Substitutions in a minibinder against GTP-dependent dephospho-CoA kinase

The target was GTP-dependent dephospho-CoA kinase from Euryarchaeota.

Target sequence: MALVLTEELRLKLKNPMGLLIEGDVKSVIDRLLPLIQDKRIISVGDVVSQNLIEHEIFPELVIVDGRNLRAEIGDNIDCDNTTTVENPQSEITGELWVAIERFFKDKTKRFKKILVEGEEDLAVMPAVLHGDGDTVVLYGQPERGVVIIEVTEDKKKEISEYLNEMEGDLWN

Starting minibinder sequence: QIAEILEIIEELEREMEAVRKLMKRQNTPKRRRRMKKLKYEYAIAKRELRREQRKARRRASSSGSGGAALLALLLQ

Predicted structure:
Amino acid sequence: MALVLTEELRLKLKNPMGLLIEGDVKSVIDRLLPLIQDKRIISVGDVVSQNLIEHEIFPELVIVDGRNLRAEIGDNIDCDNTTTVENPQSEITGELWVAIERFFKDKTKRFKKILVEGEEDLAVMPAVLHGDGDTVVLYGQPERGVVIIEVTEDKKKEISEYLNEMEGDLWN
Amino acid sequence: QIAEILEIIEELEREMEAVRKLMKRQNTPKRRRRMKKLKYEYAIAKRELRREQRKARRRASSSGSGGAALLALLLQ
Repeated sequence: MALVLTEELRLKLKNPMGLLIEGDVKSVIDRLLPLIQDKRIISVGDVVSQNLIEHEIFPELVIVDGRNLRAEIGDNIDCDNTTTVENPQSEITGELWVAIERFFKDKTKRFKKILVEGEEDLAVMPAVLHGDGDTVVLYGQPERGVVIIEVTEDKKKEISEYLNEMEGDLWN
Repeated sequence: QIAEILEIIEELEREMEAVRKLMKRQNTPKRRRRMKKLKYEYAIAKRELRREQRKARRRASSSGSGGAALLALLLQ
């Protein structure tokens, strides 16, 4: 079962869902540091995740498809903390949703990797929805920079409205 | 919470020191990978500690209790 992106929502999501930080990798990282230093960090996307880890910023949850992830980055993340899910383009599957939900509920694991067979971009929405006020979600905006979303109740309401605009059902 | 995070950090510091000693004797790929994983976990634990200490100071300030205020100072 999956939530499916409509064309109307796709257009809305072209706008950044949070603060867009533009620039080269080094300048983006320098501007991120004061915003993230005490936060639980969720990164969505291969490039942003790799750039964070290469600059010694280690997210608690990494959601990637692995197609653009350099091999040395895999050495930093324990395979035992990896969950693999299927998520076709333009969907949020129940598998992806549950994997993200479980990360926030399972306090025994301090970090995890979700490896997505398909596309991971829409994972940002369930990550924000299930996060708390100590959480930030980072994702890449192609050719522009990195978007940071501070999880707030207002942002969760915005995300819930987007999810309600999607077609289909997460019902198992 | 804070006590549990401190125990984790102390164990990670011990493990990293042990691996460092082994790497000085022989720096193998396996030992380098182990150190990278430990550094990842350590960075996360340290960030969690800072987060929980900040929250504890905020709770102590809002409560106004002398005991809570003393605890907040000790956690800095």

All structures and changes in binding were computed predictions, and none was measured.

Variant K55R, scored against the target, showed no predicted change in affinity. In the binder's second helix, Lys55 had formed a salt bridge with target Asp134, and arginine reached Asp132 as well. The extra charge pair brought no evident benefit, and the starting design was retained.

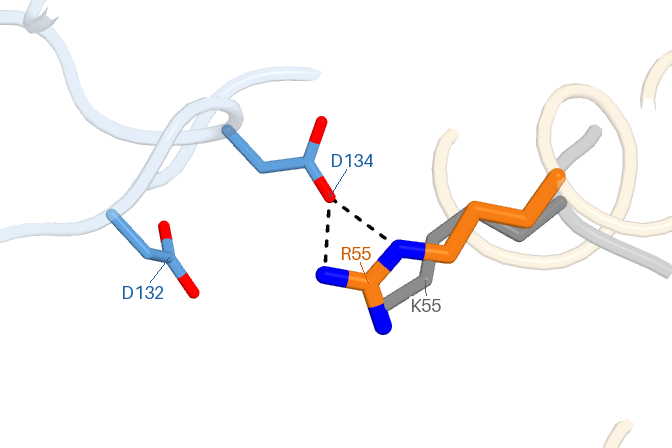
K55R beside target Asp132 and Asp134, with the old side chain gray, the new one orange and target residues blue. Throughout, dashed lines are the polar contacts of just the one model drawn; the text follows the consensus of the predictions, so the two can differ.

The computed binding call for I44M was a large loss. Binder Ile44, in the same helix, had rested against target Glu60 and Phe111. Methionine kept both and added Arg110, but binder Arg47 lost its hydrogen bonds to the target backbone at Lys39 and Phe58. The longer side chain may have disturbed that neighboring anchor, and Ile44 was kept.

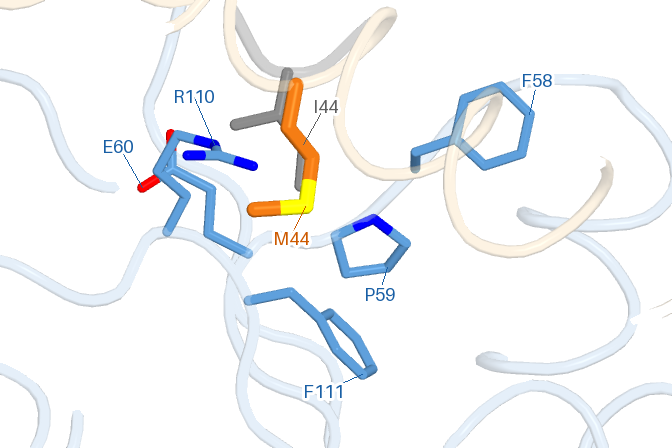
I44M with target Glu60, Arg110 and Phe111.

For K36F+R51N, the predicted verdict was unfavorable. Binder Lys36 had only grazed target Asn76, whereas phenylalanine lay against Ile53, Phe58 and Asn76. Binder Asn51 hydrogen-bonded to target Asp134 but lacked arginine's bond to the Asp38 backbone. Neither substitution was tested alone, so the loss could not be assigned, and both were dropped.

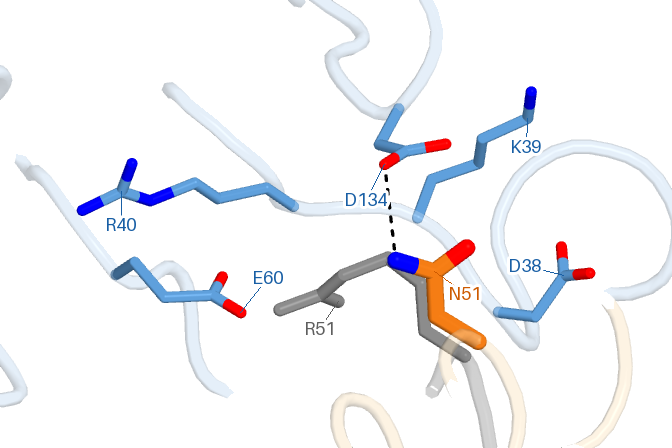
R51N with target Asp38, Arg40 and Asp134.

Variant Y40S showed a loss in predicted affinity. Binder Tyr40 had covered a largely hydrophobic target patch, including Ile53, Phe58, Ile77 and Phe111, and hydrogen-bonded to the Pro59 backbone. Serine touched only Phe58, probably being too short to fill the site, and was not adopted.

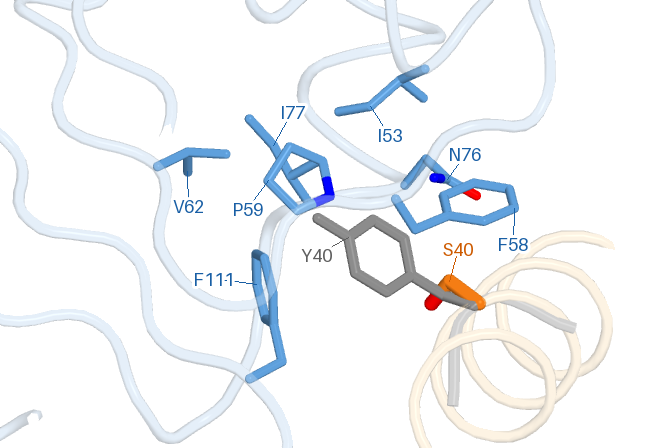
Y40S with target Ile53, Phe58, Pro59 and Phe111.

The modelled binding call for S61R was no change. Position 61 lay farther along the binder's second helix, where neither side chain made a lasting contact with the target. Serine stayed.

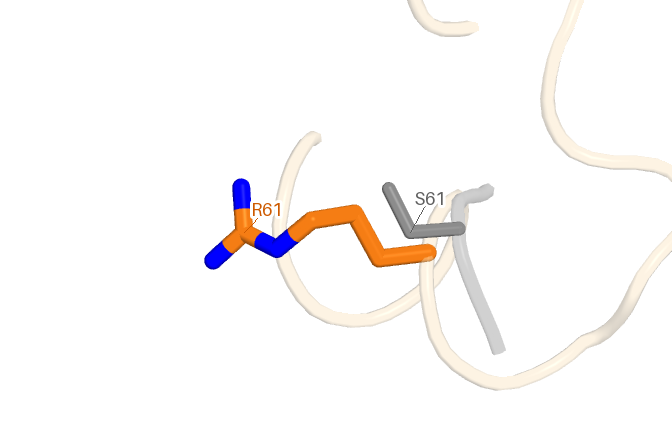
S61R, with no target residue near enough to be drawn.

For Y40E+R47H, the computed verdict was strongly unfavorable. The step removed the binder's Tyr40 ring along with Arg47, which had bonded to the target backbone and paired with target Glu60. The variant could not be placed reliably and was discarded. A carboxylate would plausibly suit the hydrophobic patch poorly, and histidine lacks arginine's reach, but these effects were not separated.

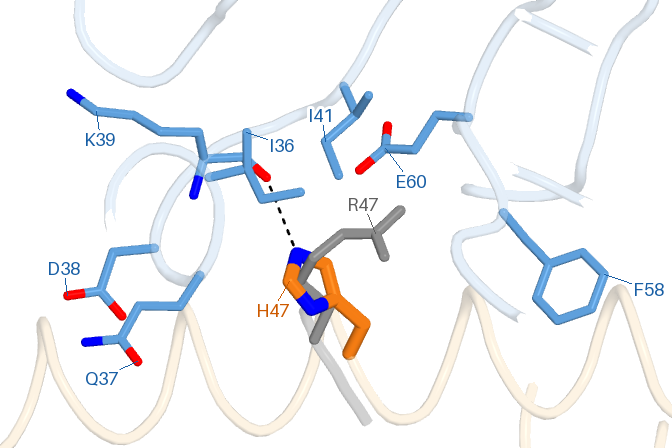
R47H with target Asp38, Lys39, Phe58 and Glu60.

Variant Y40H, scored against the target, gave a predicted gain in affinity. Histidine preserved the packing against target Ile53, Phe58 and Phe111 and the hydrogen bond to Pro59, while giving up Asn76 and Ile77. Nearby, binder Glu41 gained a bond to the target Phe111 backbone, although binder Glu48 lost its salt bridge to target Arg110. The smaller ring may have let the helix settle more favorably. This became the best design so far.

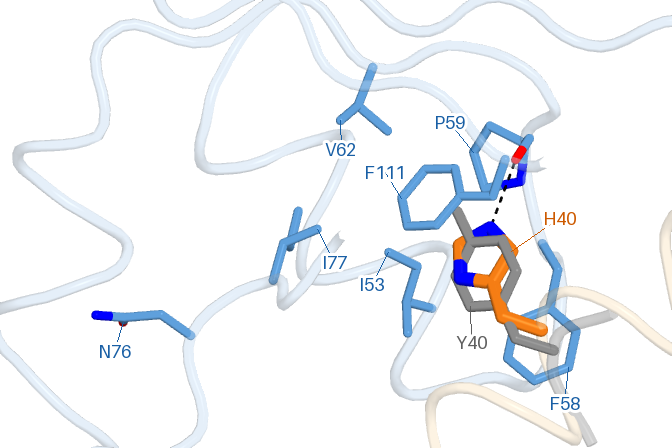
Y40H with target Ile53, Phe58, Pro59 and Phe111.

Against that design, the predicted binding call for R47W+E48W was a large loss. Binder Arg47 had bonded to the target backbone, and binder Glu48 had paired with target Lys109. Bulky, neutral rings were unlikely to replace those polar contacts, although no dependable bound structure emerged to confirm this. The pair was rejected.

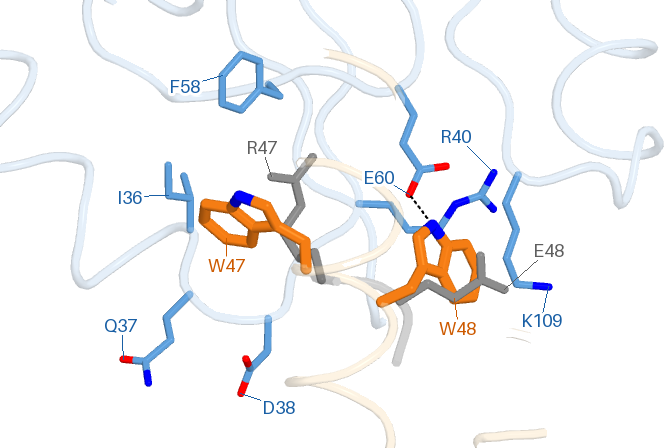
R47W+E48W with target Asp38, Phe58, Glu60 and Lys109.

For K37I+R47K, the modelled verdict was strongly unfavorable. The binder adopted a different position, in which its residue 37 left target Asp78 and Asp80 for Ile53, Phe58 and Phe111, and its Lys47 made no persistent contact. Lysine retains the charge but lacks arginine's branched hydrogen-bonding group, which may have mattered. Neither substitution was carried forward from this step.

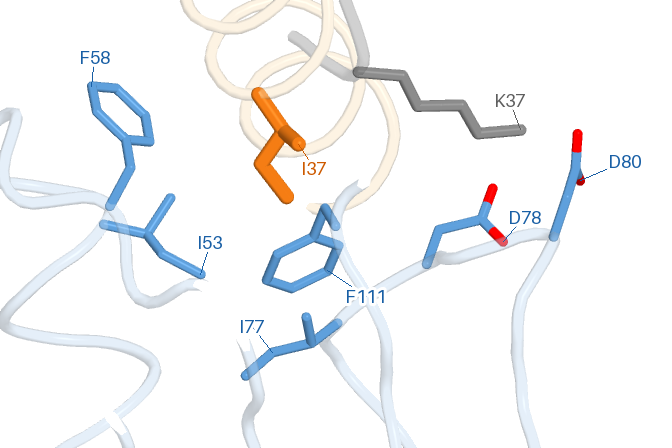
K37I with target Ile53, Phe58, Asp78, Asp80 and Phe111.

Variant E41W+E48I showed a large loss in computed affinity. Binder Glu41 and Glu48 had formed salt bridges with target Arg110 and Lys109, respectively. The variant had no reliable placement, possibly because hydrophobic side chains could not complement this basic loop. Both glutamates were kept.

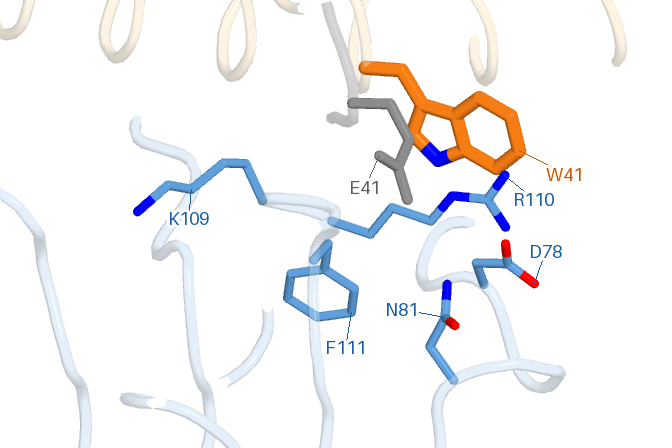
E41W with target Lys109, Arg110 and Phe111.

The predicted binding call for H40I+E41I was a large loss. Binder His40 and Glu41 had hydrogen-bonded to the target backbone at Pro59 and Phe111, which isoleucine side chains cannot do. The new arrangement was uncertain, but the result suggested that hydrophobicity alone was insufficient here. The variant was set aside.

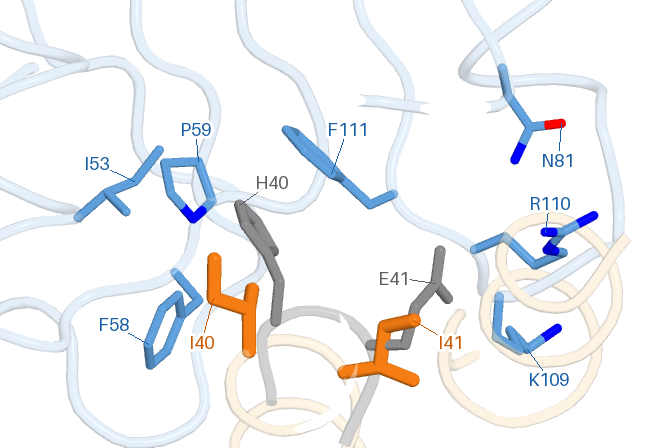
H40I+E41I laid onto the earlier design's pose, with target Phe58, Pro59, Arg110 and Phe111.

For R34K+R54E, the computed verdict was unfavorable. Binder position 34 made no steady contact with either side chain, while binder position 54 lost its salt bridge to target Asp38. Placing an acid near that aspartate was the likelier cause, though it was not isolated. Both arginines remained.

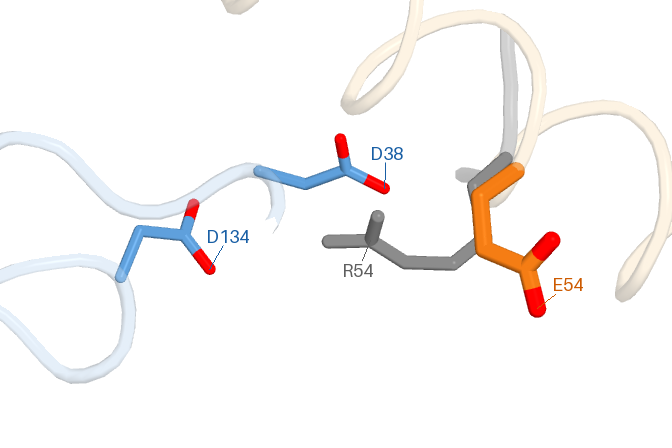
R54E with target Asp38 and Asp134.

Variant E41D left predicted affinity about the same. Binder Asp41 preserved the salt bridge to target Arg110 and the bond to the Phe111 backbone, though it no longer packed against Phe111. The acidic group appeared to matter more than side-chain length. The best design so far kept Glu41.

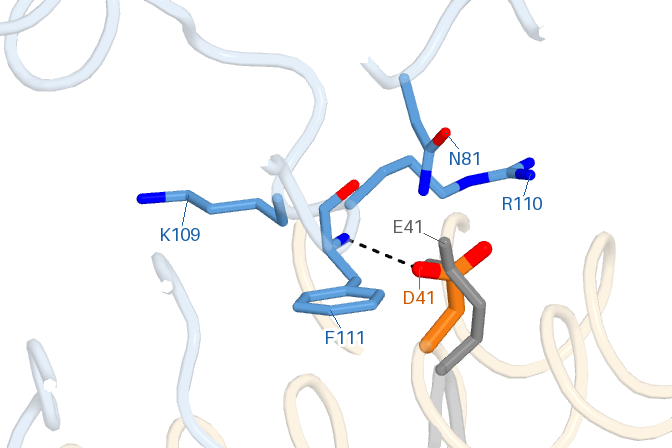
E41D with target Arg110 and Phe111.

The modelled binding call for K36R+K37I was a gain. Where binder Lys36 had lacked a stable partner, arginine touched target Asn76 and hydrogen-bonded to the backbone at Asp75 and Asp78. Binder Ile37 rested on target Cys79, and the salt bridges from binder Lys37 to target Asp78 and Asp80 passed to binder Arg33 and Arg34. Binder Arg47 lost its pairing with target Glu60. Fuller engagement of the acidic loop probably explained the gain, though neither substitution could be credited alone. Both were carried forward with Y40H.

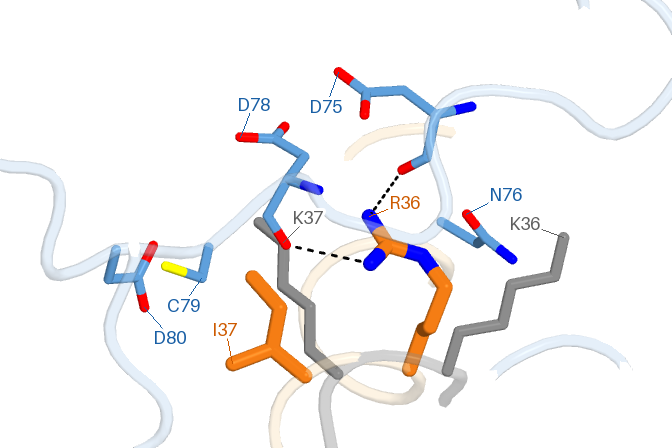
K36R+K37I with target Asp75, Asn76, Asp78, Cys79 and Asp80.

For R33Y, the predicted verdict was strongly unfavorable. Tyrosine exchanged the salt bridges to target Asp78 and Asp80 for packing against Ile77, and binder Arg34 also lost its bridge to target Asp80. The added packing apparently could not replace charge pairing, and Arg33 was retained.

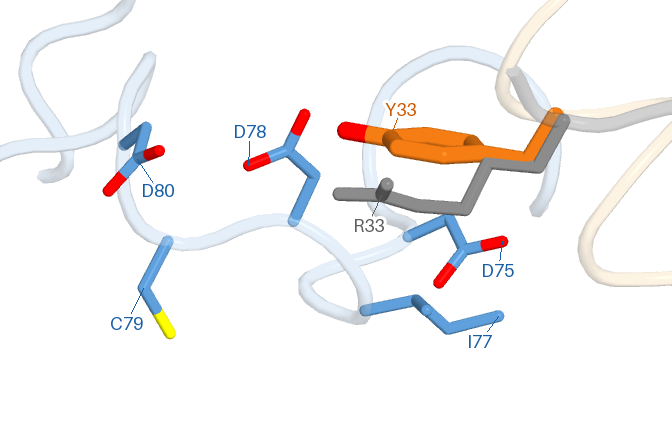
R33Y with target Ile77, Asp78 and Asp80.

Variant Q1S, scored against the target, showed no change in computed affinity. Neither residue engaged the target from the binder's N-terminal loop, and the substitution was not kept.

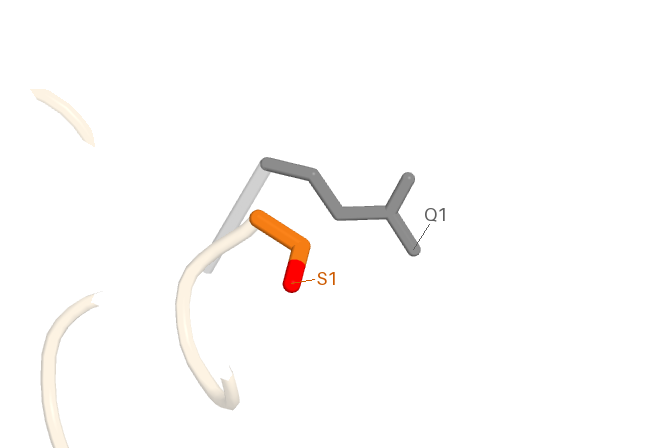
Q1S, with no target residue near enough to be drawn.

The predicted binding call for E15Q+H40Y was a loss. Position 15, in the binder's first helix, had no regular target partner before or after. Binder Tyr40 added packing against target Pro59 and Asn76, but binder Arg33 and Arg34 lost their salt bridges. Together with the earlier Y40H step, this pointed to the larger ring as the probable cause. Neither substitution was adopted.

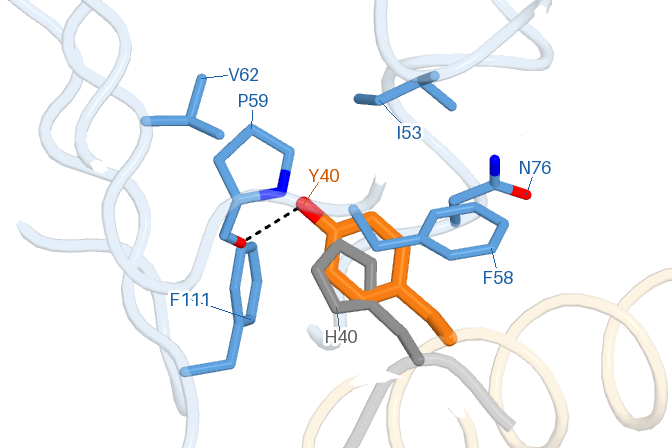
H40Y with target Ile53, Phe58, Pro59, Asn76 and Phe111.

For R36E, the modelled verdict was strongly unfavorable. Glutamate still touched target Asn76 but lost the backbone bonds at Asp75 and Asp78, and the salt bridges from binder Arg33 and Arg34 disappeared. The acidic loop probably repelled the new carboxylate. Recovery of the bridge between binder Arg47 and target Glu60 did not compensate, and Arg36 stayed.

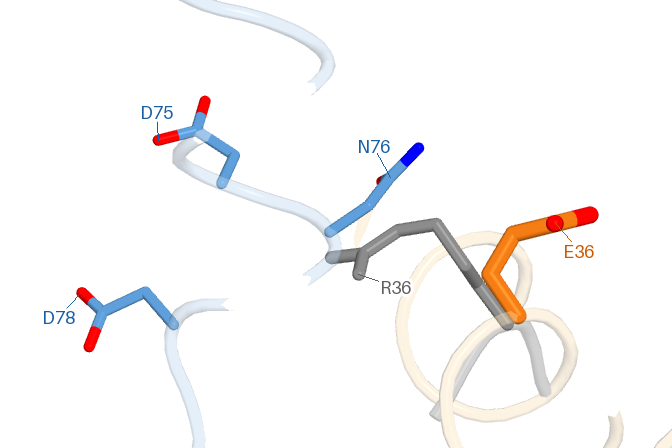
R36E with target Asp75, Asn76 and Asp78.

The best design overall was K36R+K37I+Y40H. It was predicted to bind better than the starting design, and its interface was modelled with confidence.

Final sequence: QIAEILEIIEELEREMEAVRKLMKRQNTPKRRRRMRILKHEYAIAKRELRREQRKARRRASSSGSGGAALLALLLQ

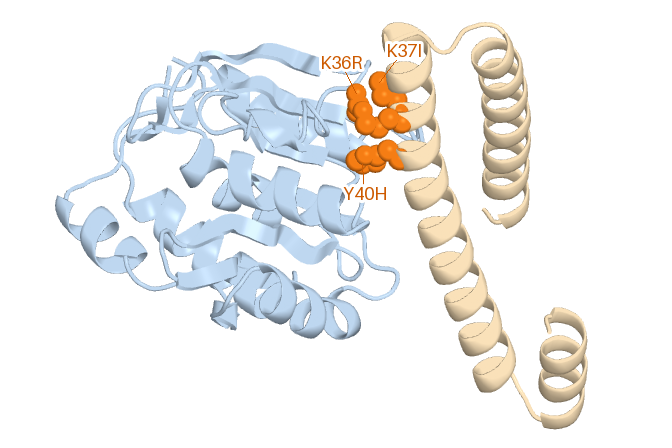
The final complex, with the target pale blue, the binder pale orange and side chains that differ from the start as orange spheres.

The predictions favored a binder whose second helix matched successive regions of the target. At the acidic loop from target Asp75 to Asp80, they favored arginines at binder positions 33 and 36, accompanied by Arg34 and Ile37. At the central hydrophobic patch, binder position 40 did best with a compact ring able to hydrogen-bond to target Pro59, and binder position 44 preferred isoleucine to methionine. Acids at binder positions 41 and 48 complemented target Arg110 and Lys109, with either acid tolerated at 41. Binder Arg47 bonded to the target backbone, and every variant replacing it fared far worse, although each carried a second substitution. Basic residues at binder positions 50, 51, 54 and 55 faced target Asp38 and Asp134.

The predictions disfavored acids facing the target's aspartates, serine at binder position 40, and hydrophobic replacements that left the target's charges or backbone groups without a partner. Substitutions away from the interface offered no predicted gain, and added contacts did not help when existing anchors were lost.